# Mutating a minibinder against a retrotransposon gag domain-containing protein

The target is a retrotransposon gag domain-containing protein from Coluteocarpeae.

Target sequence: MIQTNGRSWRIQDPDSPFPWHNNPDEYMDWEKKCEFNFNLHNISNINRVKLAVSEFNDYALRWWEQVVTAREIGGALEVSTWEEMKRIMRQRFIPSYSERATF

Starting design, a minibinder of 90 residues: QKKKYSAKELKKIAKALRKILRKFSKSKNGKRYAVIGGQSVSKPQISAVLAIIEEALKGKNDPKLYKFLQKMIKKHAKRYEKVFKELLKQ

The predicted pose of the binder on its target:
């Protein structure tokens, strides 16, 4: 069971705790869909991050909160740009991030 | 069941969320979660929902953007129904 917090909270989501189910191709599709909507609607960089976080279900959001907390304790800058968020997400959900480019 | 929230209701929710965010900022070593309506909500959750509501409330003259933001608000209202109900009591 991936939801280890023991709570039965859910939003009647038939998919999974993540929109992309820990699948790198599904993650990239989600990322591209987000970017398409952000560009279409002229969403500011700081709001892009907030809107993407709003798409997270329980598990993804708890993980993201751990990332933010660890960065704050370590003195890192706040995640306030979509590019920085994409970097963090890719490191987590794309096991071969540097090898994603195919040859 | 999802329910649409009026601008008046969204203003009340936004006001309450701003107050909660200020408490996070003032608590220095802080509080990372608030319990609202029996649900634990984090600073990023509150900040994201507030940002969506504030963009919708700015009275944008862009009907497509407004419709998009209303869909996002309805998704959050479904997910955090008890939170929204509790905040509207204030």
């Amino acid at each position: 069971m991936i939801q280890t917090n023991g709570r039965s909270w859910r939003i009647q989501d038939p998919d999974s705790p993540f929109p992309w189910h820990n699948n790198p191709d599904e993650y990239m599709d989600w990322e591209k869909k987000c970017e398409f909507n952000f560009n279409l609607h002229n969403i500011s960089n700081i709001n892009r991050v907030k809107l993407a976080v709003s798409e997270f279900n329980d598990y993804a959001l708890r993980w993201w909160e751990q990332v933010v907390t660890a960065r704050e304790i370590g003195g890192a800058l706040e995640v306030s740009t979509w590019e920085e968020m994409k970097r963090i997400m890719r490191q987590r959900f794309i096991p071969s991030y540097s090898e994603r480019a195919t040859f | 069941q999802k329910k649409k929230y009026s601008a008046k209701e969204l203003k009340k929710i936004a006001k309450a969320l701003r107050k909660i965010l200020r408490k996070f900022s003032k608590s220095k070593n802080g509080k990372r979660y608030a319990v609202i309506g029996g649900q634990s909500v984090s600073k990023p959750q509150i900040s994201a929902v507030l940002a969506i509501i504030e963009e919708a409330l700015k009275g944008k003259n862009d009907p497509k953007l407004y419709k998009f933001l209303q869909k996002m608000i309805k998704k959050h209202a479904k997910r955090y129904e008890k939170v929204f109900k509790e905040l509207l009591k204030q």

All structures and binding outcomes described here come from computation, not from measurement.

## The margins near target H41 and K50

The first variant carries K64→E in helix 3 of the binder, where the lysine only grazes target H41. It is neither a better nor a poorer predicted binder than the starting design, which remains the incumbent, the best design so far. The glutamate grazes H41 too, and so faint a contact probably leaves little for a charge reversal to affect.

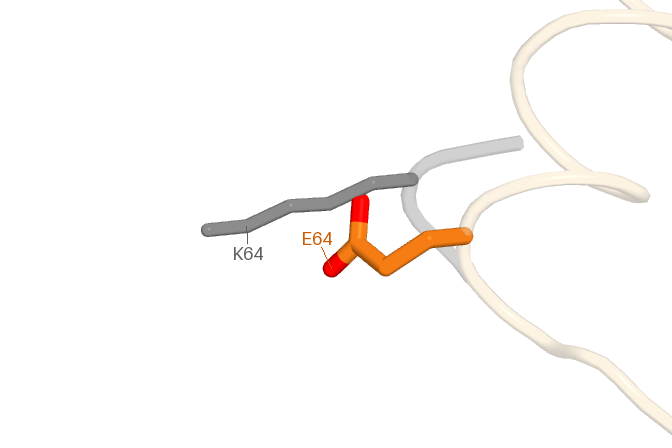
K64→E, with no target residue near enough to draw; close-ups show the old side chain in gray, the new one in orange and target residues in blue. In every panel, a dashed line is a polar contact in that particular model; some don't hold up in repeat predictions, and the text doesn't count them.

In helix 2, S47→D replaces a serine that brushes target K50. Predicted binding stays about level, and the mutation is not kept. An acid beside a lysine might promise a salt bridge, but the aspartate makes no lasting contact with the target.

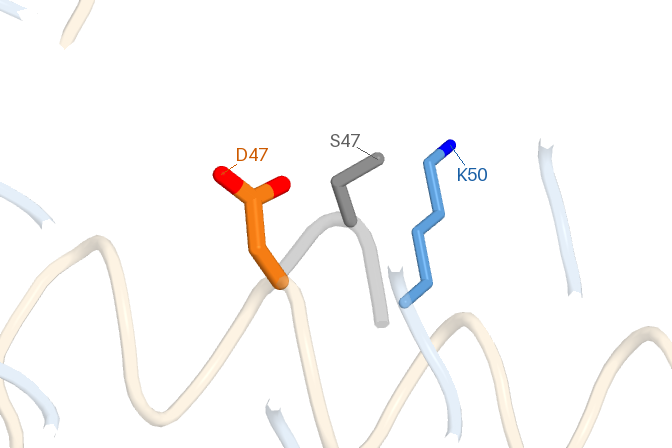
S47→D, shown with target K50.

## Helix 2 opposite target S54, L61 and E65

Binder P44, in helix 2, rests against target E65. The variant P44→K is a poorer predicted binder and is dropped. The model cannot place it on the target with confidence, so no contacts explain the loss. A positive charge near E65 is evidently not enough.

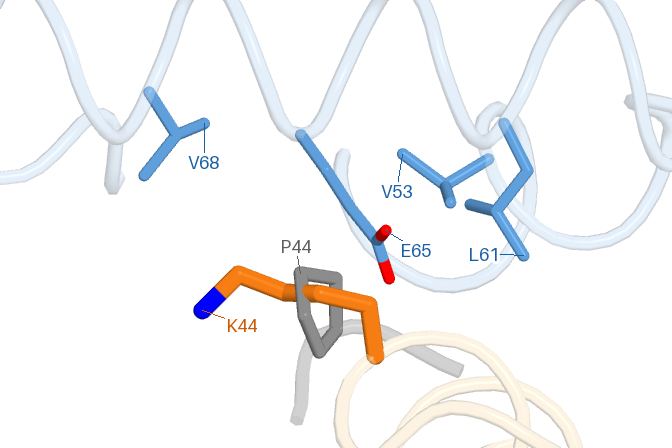
P44→K, shown with target V53, L61, E65 and V68.

A48→L enlarges a helix 2 alanine that sits against target S54. This variant binds more poorly in the prediction, so the alanine stays. Its position on the target is again uncertain. One plausible reading is that the helix lies too close to the target here to fit a leucine.

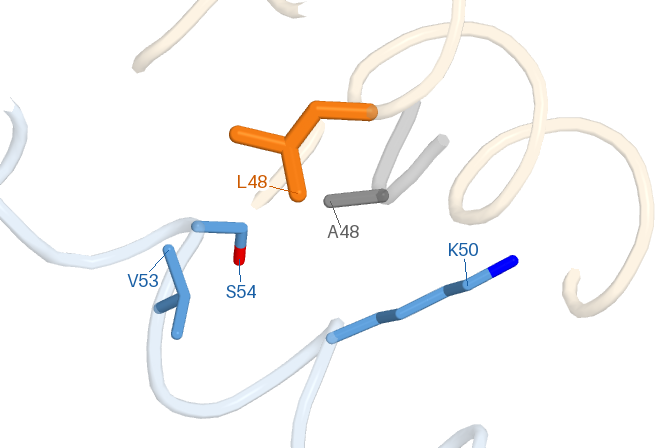
A48→L, shown with target K50, V53 and S54.

P44→L puts a branched hydrocarbon in place of the proline that meets target E65. The result is a far better predicted binder, and it becomes the incumbent. Leucine keeps the E65 contact and also reaches target L61. The gain probably comes from covering nonpolar surface, both L61 and the carbon stem of the glutamate, a task for which the charged lysine is less suited.

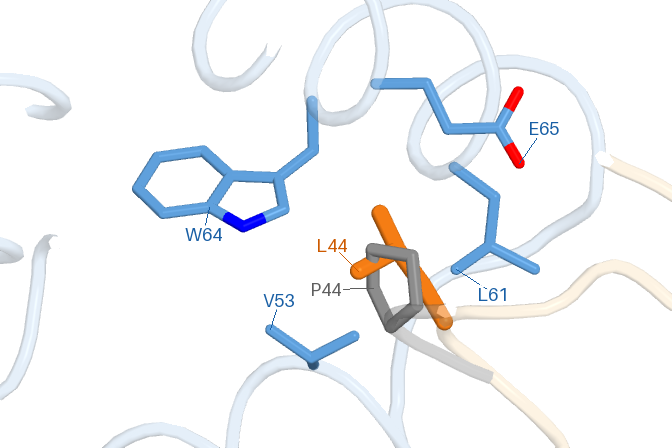
P44→L, shown with target V53, L61, W64 and E65.

L44→R exchanges that leucine, nestled against target L61 and E65, for a long, positively charged side chain. The variant is a far poorer predicted binder, and L44 is retained. Arginine lies against target E65 and V68 but gives up L61 and forms no salt bridge. Elsewhere, binder I52 gains contact with target S54, while binder R79 loses a salt bridge to target D58. Together, lysine, leucine and arginine suggest that this site rewards hydrophobic contact over charge pairing.

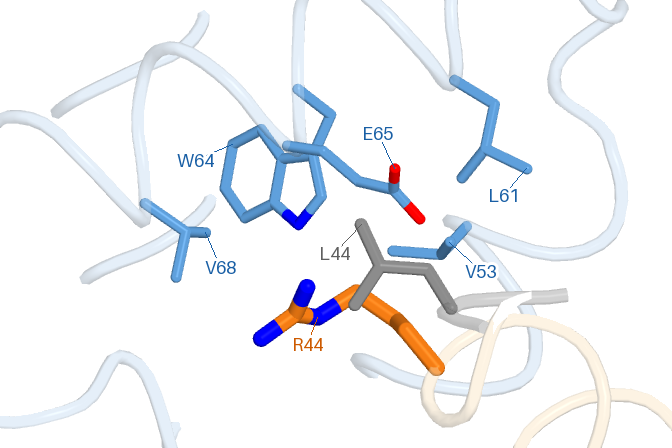
L44→R, shown with target V53, L61, W64, E65 and V68.

Next door, binder Q45 lies against target S54 and L61. With Q45→M, the design is a better predicted binder and takes over as incumbent, now carrying L44 and M45. Methionine touches the same residues, and binder S47 picks up a hydrogen bond to target K50. The likely advantage is a flexible, nonpolar side chain against L61, without an amide that must shed water to sit there.

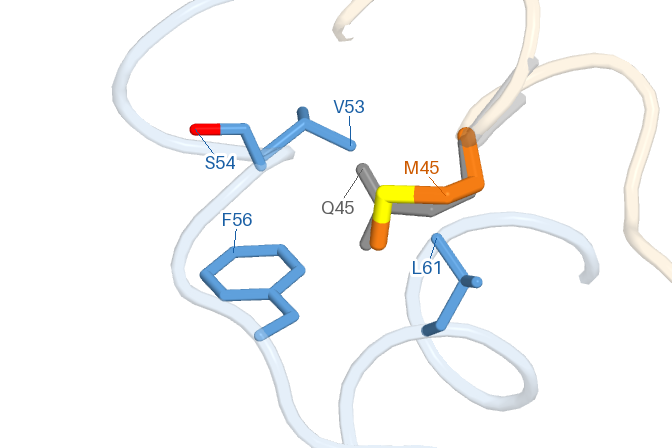
Q45→M, shown with target V53, S54, F56 and L61.

## Helix 3 and the binder's loops

M72→Y places an aromatic ring in helix 3, where methionine leans on target L51. As a predicted binder, the variant is comparable to the incumbent, which keeps M72. Tyrosine preserves the L51 contact, lies against target E55 and hydrogen-bonds to it, and binder L69 now reaches L51 as well. Extra contacts need not add up to a gain, perhaps because an exposed glutamate is already well served by water.

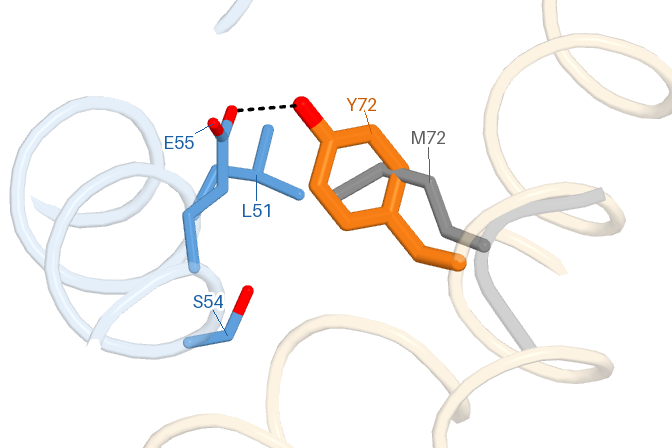
M72→Y, shown with target L51, S54 and E55.

Binder Y80, in a loop beyond helix 3, makes only glancing contact with target D58. Y80→R leaves predicted binding essentially unchanged and is not carried forward. The arginine forms a salt bridge with D58, and binder A48 meets target V53, but binder R79 loses its hydrogen bond to the backbone of target F56. These gains and losses may simply cancel.

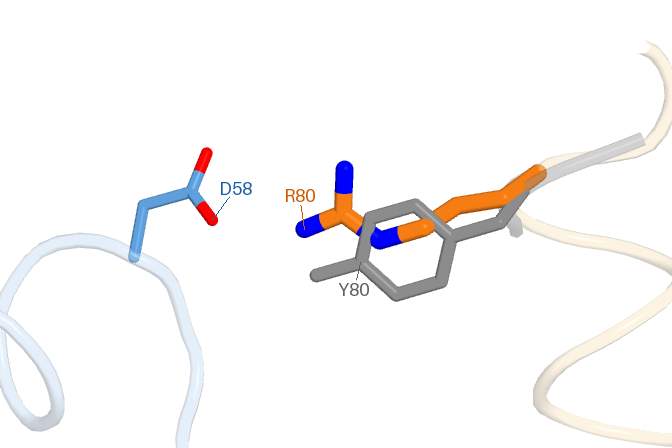
Y80→R, shown with target D58.

F68→Y adds a hydroxyl to a helix 3 ring that rests on target N37 and H41. The two designs are about equally good predicted binders, so phenylalanine stays. Tyrosine contacts the same residues without adding a hydrogen bond, which suggests that the ring they share does the work.

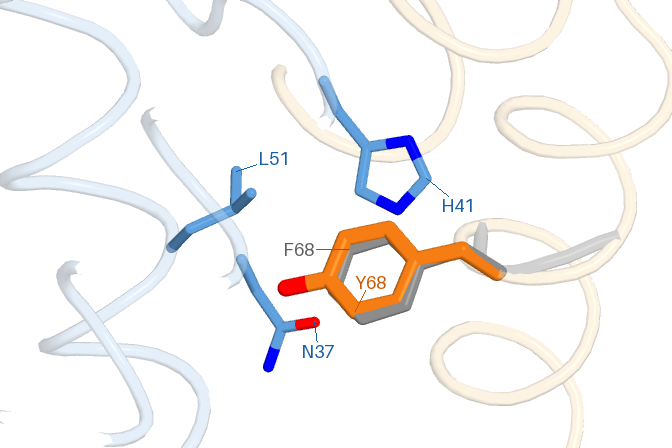
F68→Y, shown with target N37, H41 and L51.

R32→Q removes the charge from a binder loop residue that skims target E65 and T69. The prediction hardly moves, and the incumbent stands. Glutamine has no persistent contact with the target, and neighboring binder Y33 no longer leans on E65. Those contacts appear to contribute little.

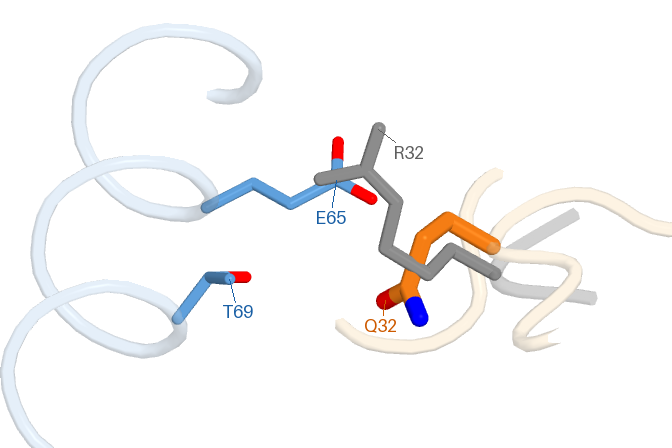
R32→Q, shown with target E65 and T69.

Y80→L makes the binder's loop position beside target D58, which tyrosine just reaches, purely aliphatic. This is a poorer predicted binder, and it is set aside. Leucine holds no contact with the target. Tyrosine and arginine both offer a polar tip to the aspartate and leucine does not, which may matter, although so light a contact hardly explains the loss.

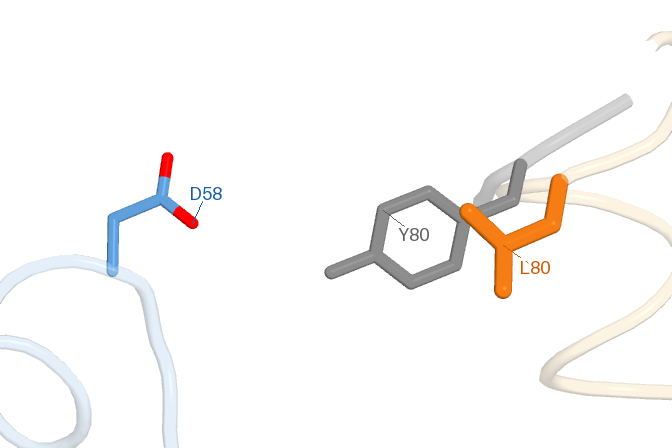
Y80→L, shown with target D58.

## Opposite target S54, from helices 3 and 2

Binder H76, in helix 3, lies against target S54 and hydrogen-bonds to its backbone. H76→Y yields a poorer predicted binder, so histidine remains. Tyrosine loses both interactions and finds no stable partner, and new contacts from binder A48 to target V53 and from binder M72 to target E55 do not compensate. The larger ring probably cannot fit where histidine does.

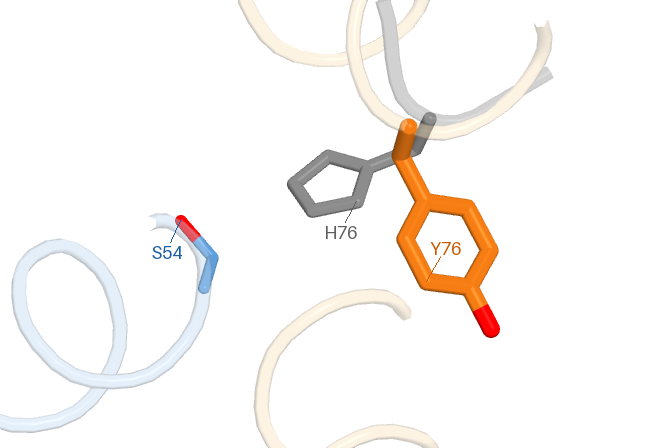
H76→Y, shown with target S54.

A48→E introduces an acid into helix 2, where the incumbent's alanine contacts target K50 and S54. The variant is a far poorer predicted binder and is discarded. Glutamate lies against target K50 and V53, with no salt bridge, and leaves S54. Binder M45 also loses S54 and binder Y33 comes away from target E65, though binder L69 gains target L51. As with leucine, the likely problem is bulk in a tight space, perhaps compounded here by partly burying a charge.

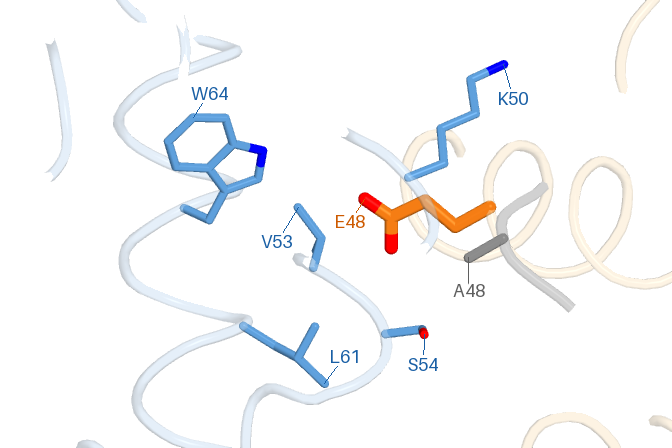
A48→E, shown with target K50, V53, S54, L61 and W64.

## Helix 3 opposite target H41

L65→G removes the side chain of a helix 3 leucine that presses against target H41. Predicted binding is much the same, and the incumbent keeps its leucine. Glycine only brushes H41, but contacts shift elsewhere. Binder A51 meets target N47, while binder E55 rests on target I43 and hydrogen-bonds to the backbone of target S44. Binder Y33 loses its contact with target E65, and binder S47 its hydrogen bond to target K50. The leucine seems dispensable, possibly because removing it lets the binder settle differently.

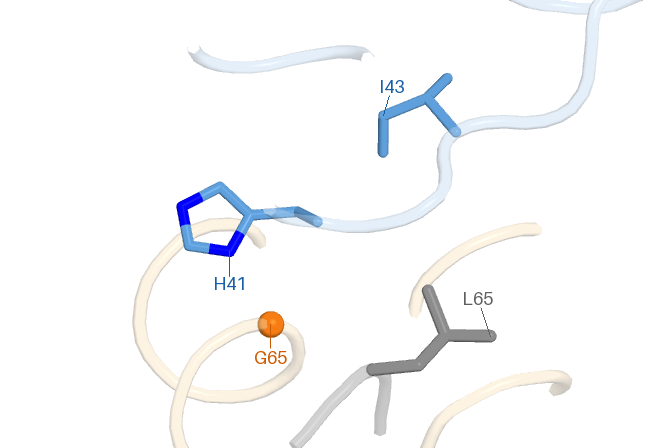
L65→G, shown with target H41 and I43.

L65→S replaces the same leucine against target H41 with a small polar residue. This variant is a better predicted binder and becomes the incumbent, adding S65 to L44 and M45. Serine both touches H41 and hydrogen-bonds to it. The shifts seen with glycine recur, and binder A48 also loses contact with target K50. Since glycine produces those shifts without a gain, serine's direct interaction with H41 is the likeliest source of the improvement. Serine is also generally easier on a helix than glycine.

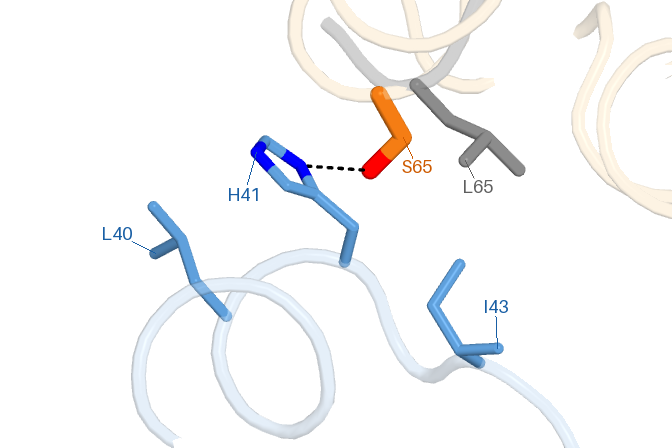
L65→S, shown with target L40, H41 and I43.

## A binder loop and the contact with target S54

K31→I changes a binder loop residue that has no regular contact with the target. The variant is no better or poorer as a predicted binder, and K31 stays. Isoleucine makes no lasting contact either, and a hydrophobic group presumably helps little when it has nothing to cover.

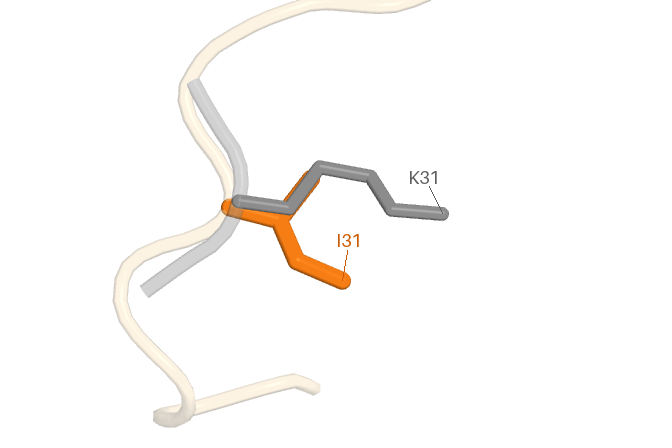
K31→I, with no target residue near enough to draw.

H76→N shrinks the helix 3 histidine that sits against target S54 and bonds to its backbone. Predicted binding is roughly on a par with the incumbent, which is retained. Asparagine only grazes S54, while binder A48 regains target K50 and binder L69 meets target I43. The histidine's hydrogen bond thus seems expendable, or at least replaceable by other contacts. That points to size, more than the missing bond, as tyrosine's problem at this position.

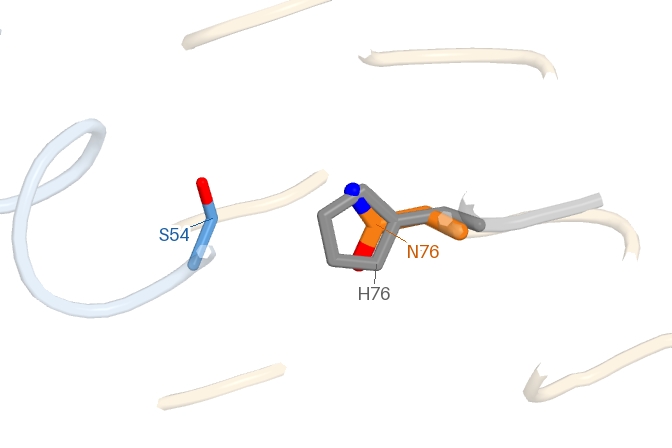
H76→N, shown with target S54.

## The resulting complex

The best design overall carries P44→L, Q45→M and L65→S. It is a far better predicted binder than the starting design, and its interface is modelled with confidence.

Final sequence: QKKKYSAKELKKIAKALRKILRKFSKSKNGKRYAVIGGQSVSKLMISAVLAIIEEALKGKNDPKSYKFLQKMIKKHAKRYEKVFKELLKQ

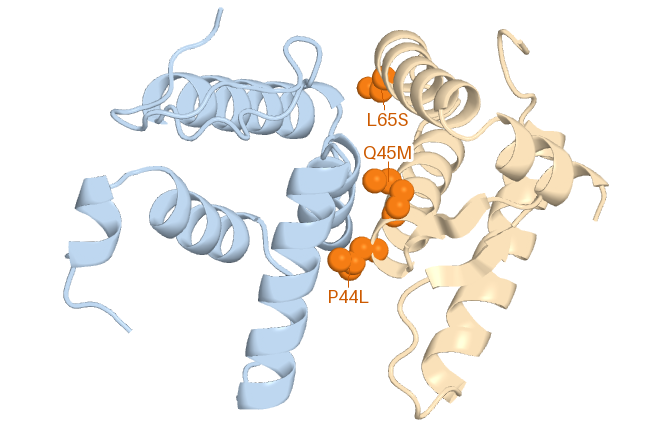
The whole final complex, with the target in pale blue, the binder in pale orange and the side chains that differ from the start as orange spheres.

## What this target wants from a binder

The predictions favor nonpolar side chains around target L61. In the final model, binder L44 covers target L61, W64 and E65, and binder M45 covers L61 and S54. Lysine and arginine at binder position 44 are disfavored, despite the nearby glutamate.

Opposite target S54, the predictions favor compact residues. Binder position 48 does best as alanine, with leucine and especially glutamate to be avoided. Position 76 accepts histidine or asparagine but fares worse with tyrosine.

At target H41, the favored arrangement is a small hydrogen-bonding residue, serine, at binder position 65, with either phenylalanine or tyrosine at 68. Binder I52 and M72 cover target L51, and tyrosine serves about as well at 72.

Polar contacts complete the modelled interface. Binder E55 hydrogen-bonds to target S44 and N47, and binder Y33 to target E65, while binder K75 and R79 form salt bridges with target E55 and D58, respectively. These binder positions are never mutated, so their individual worth is unknown. Near D58, binder position 80 tolerates tyrosine or arginine better than leucine.

The charge changes tried at binder positions 31, 32, 47 and 64 make little predicted difference. Overall, the predictions favor matching the size and polarity of a side chain to a surface it closely touches, over adding a charge simply because an opposite one lies nearby.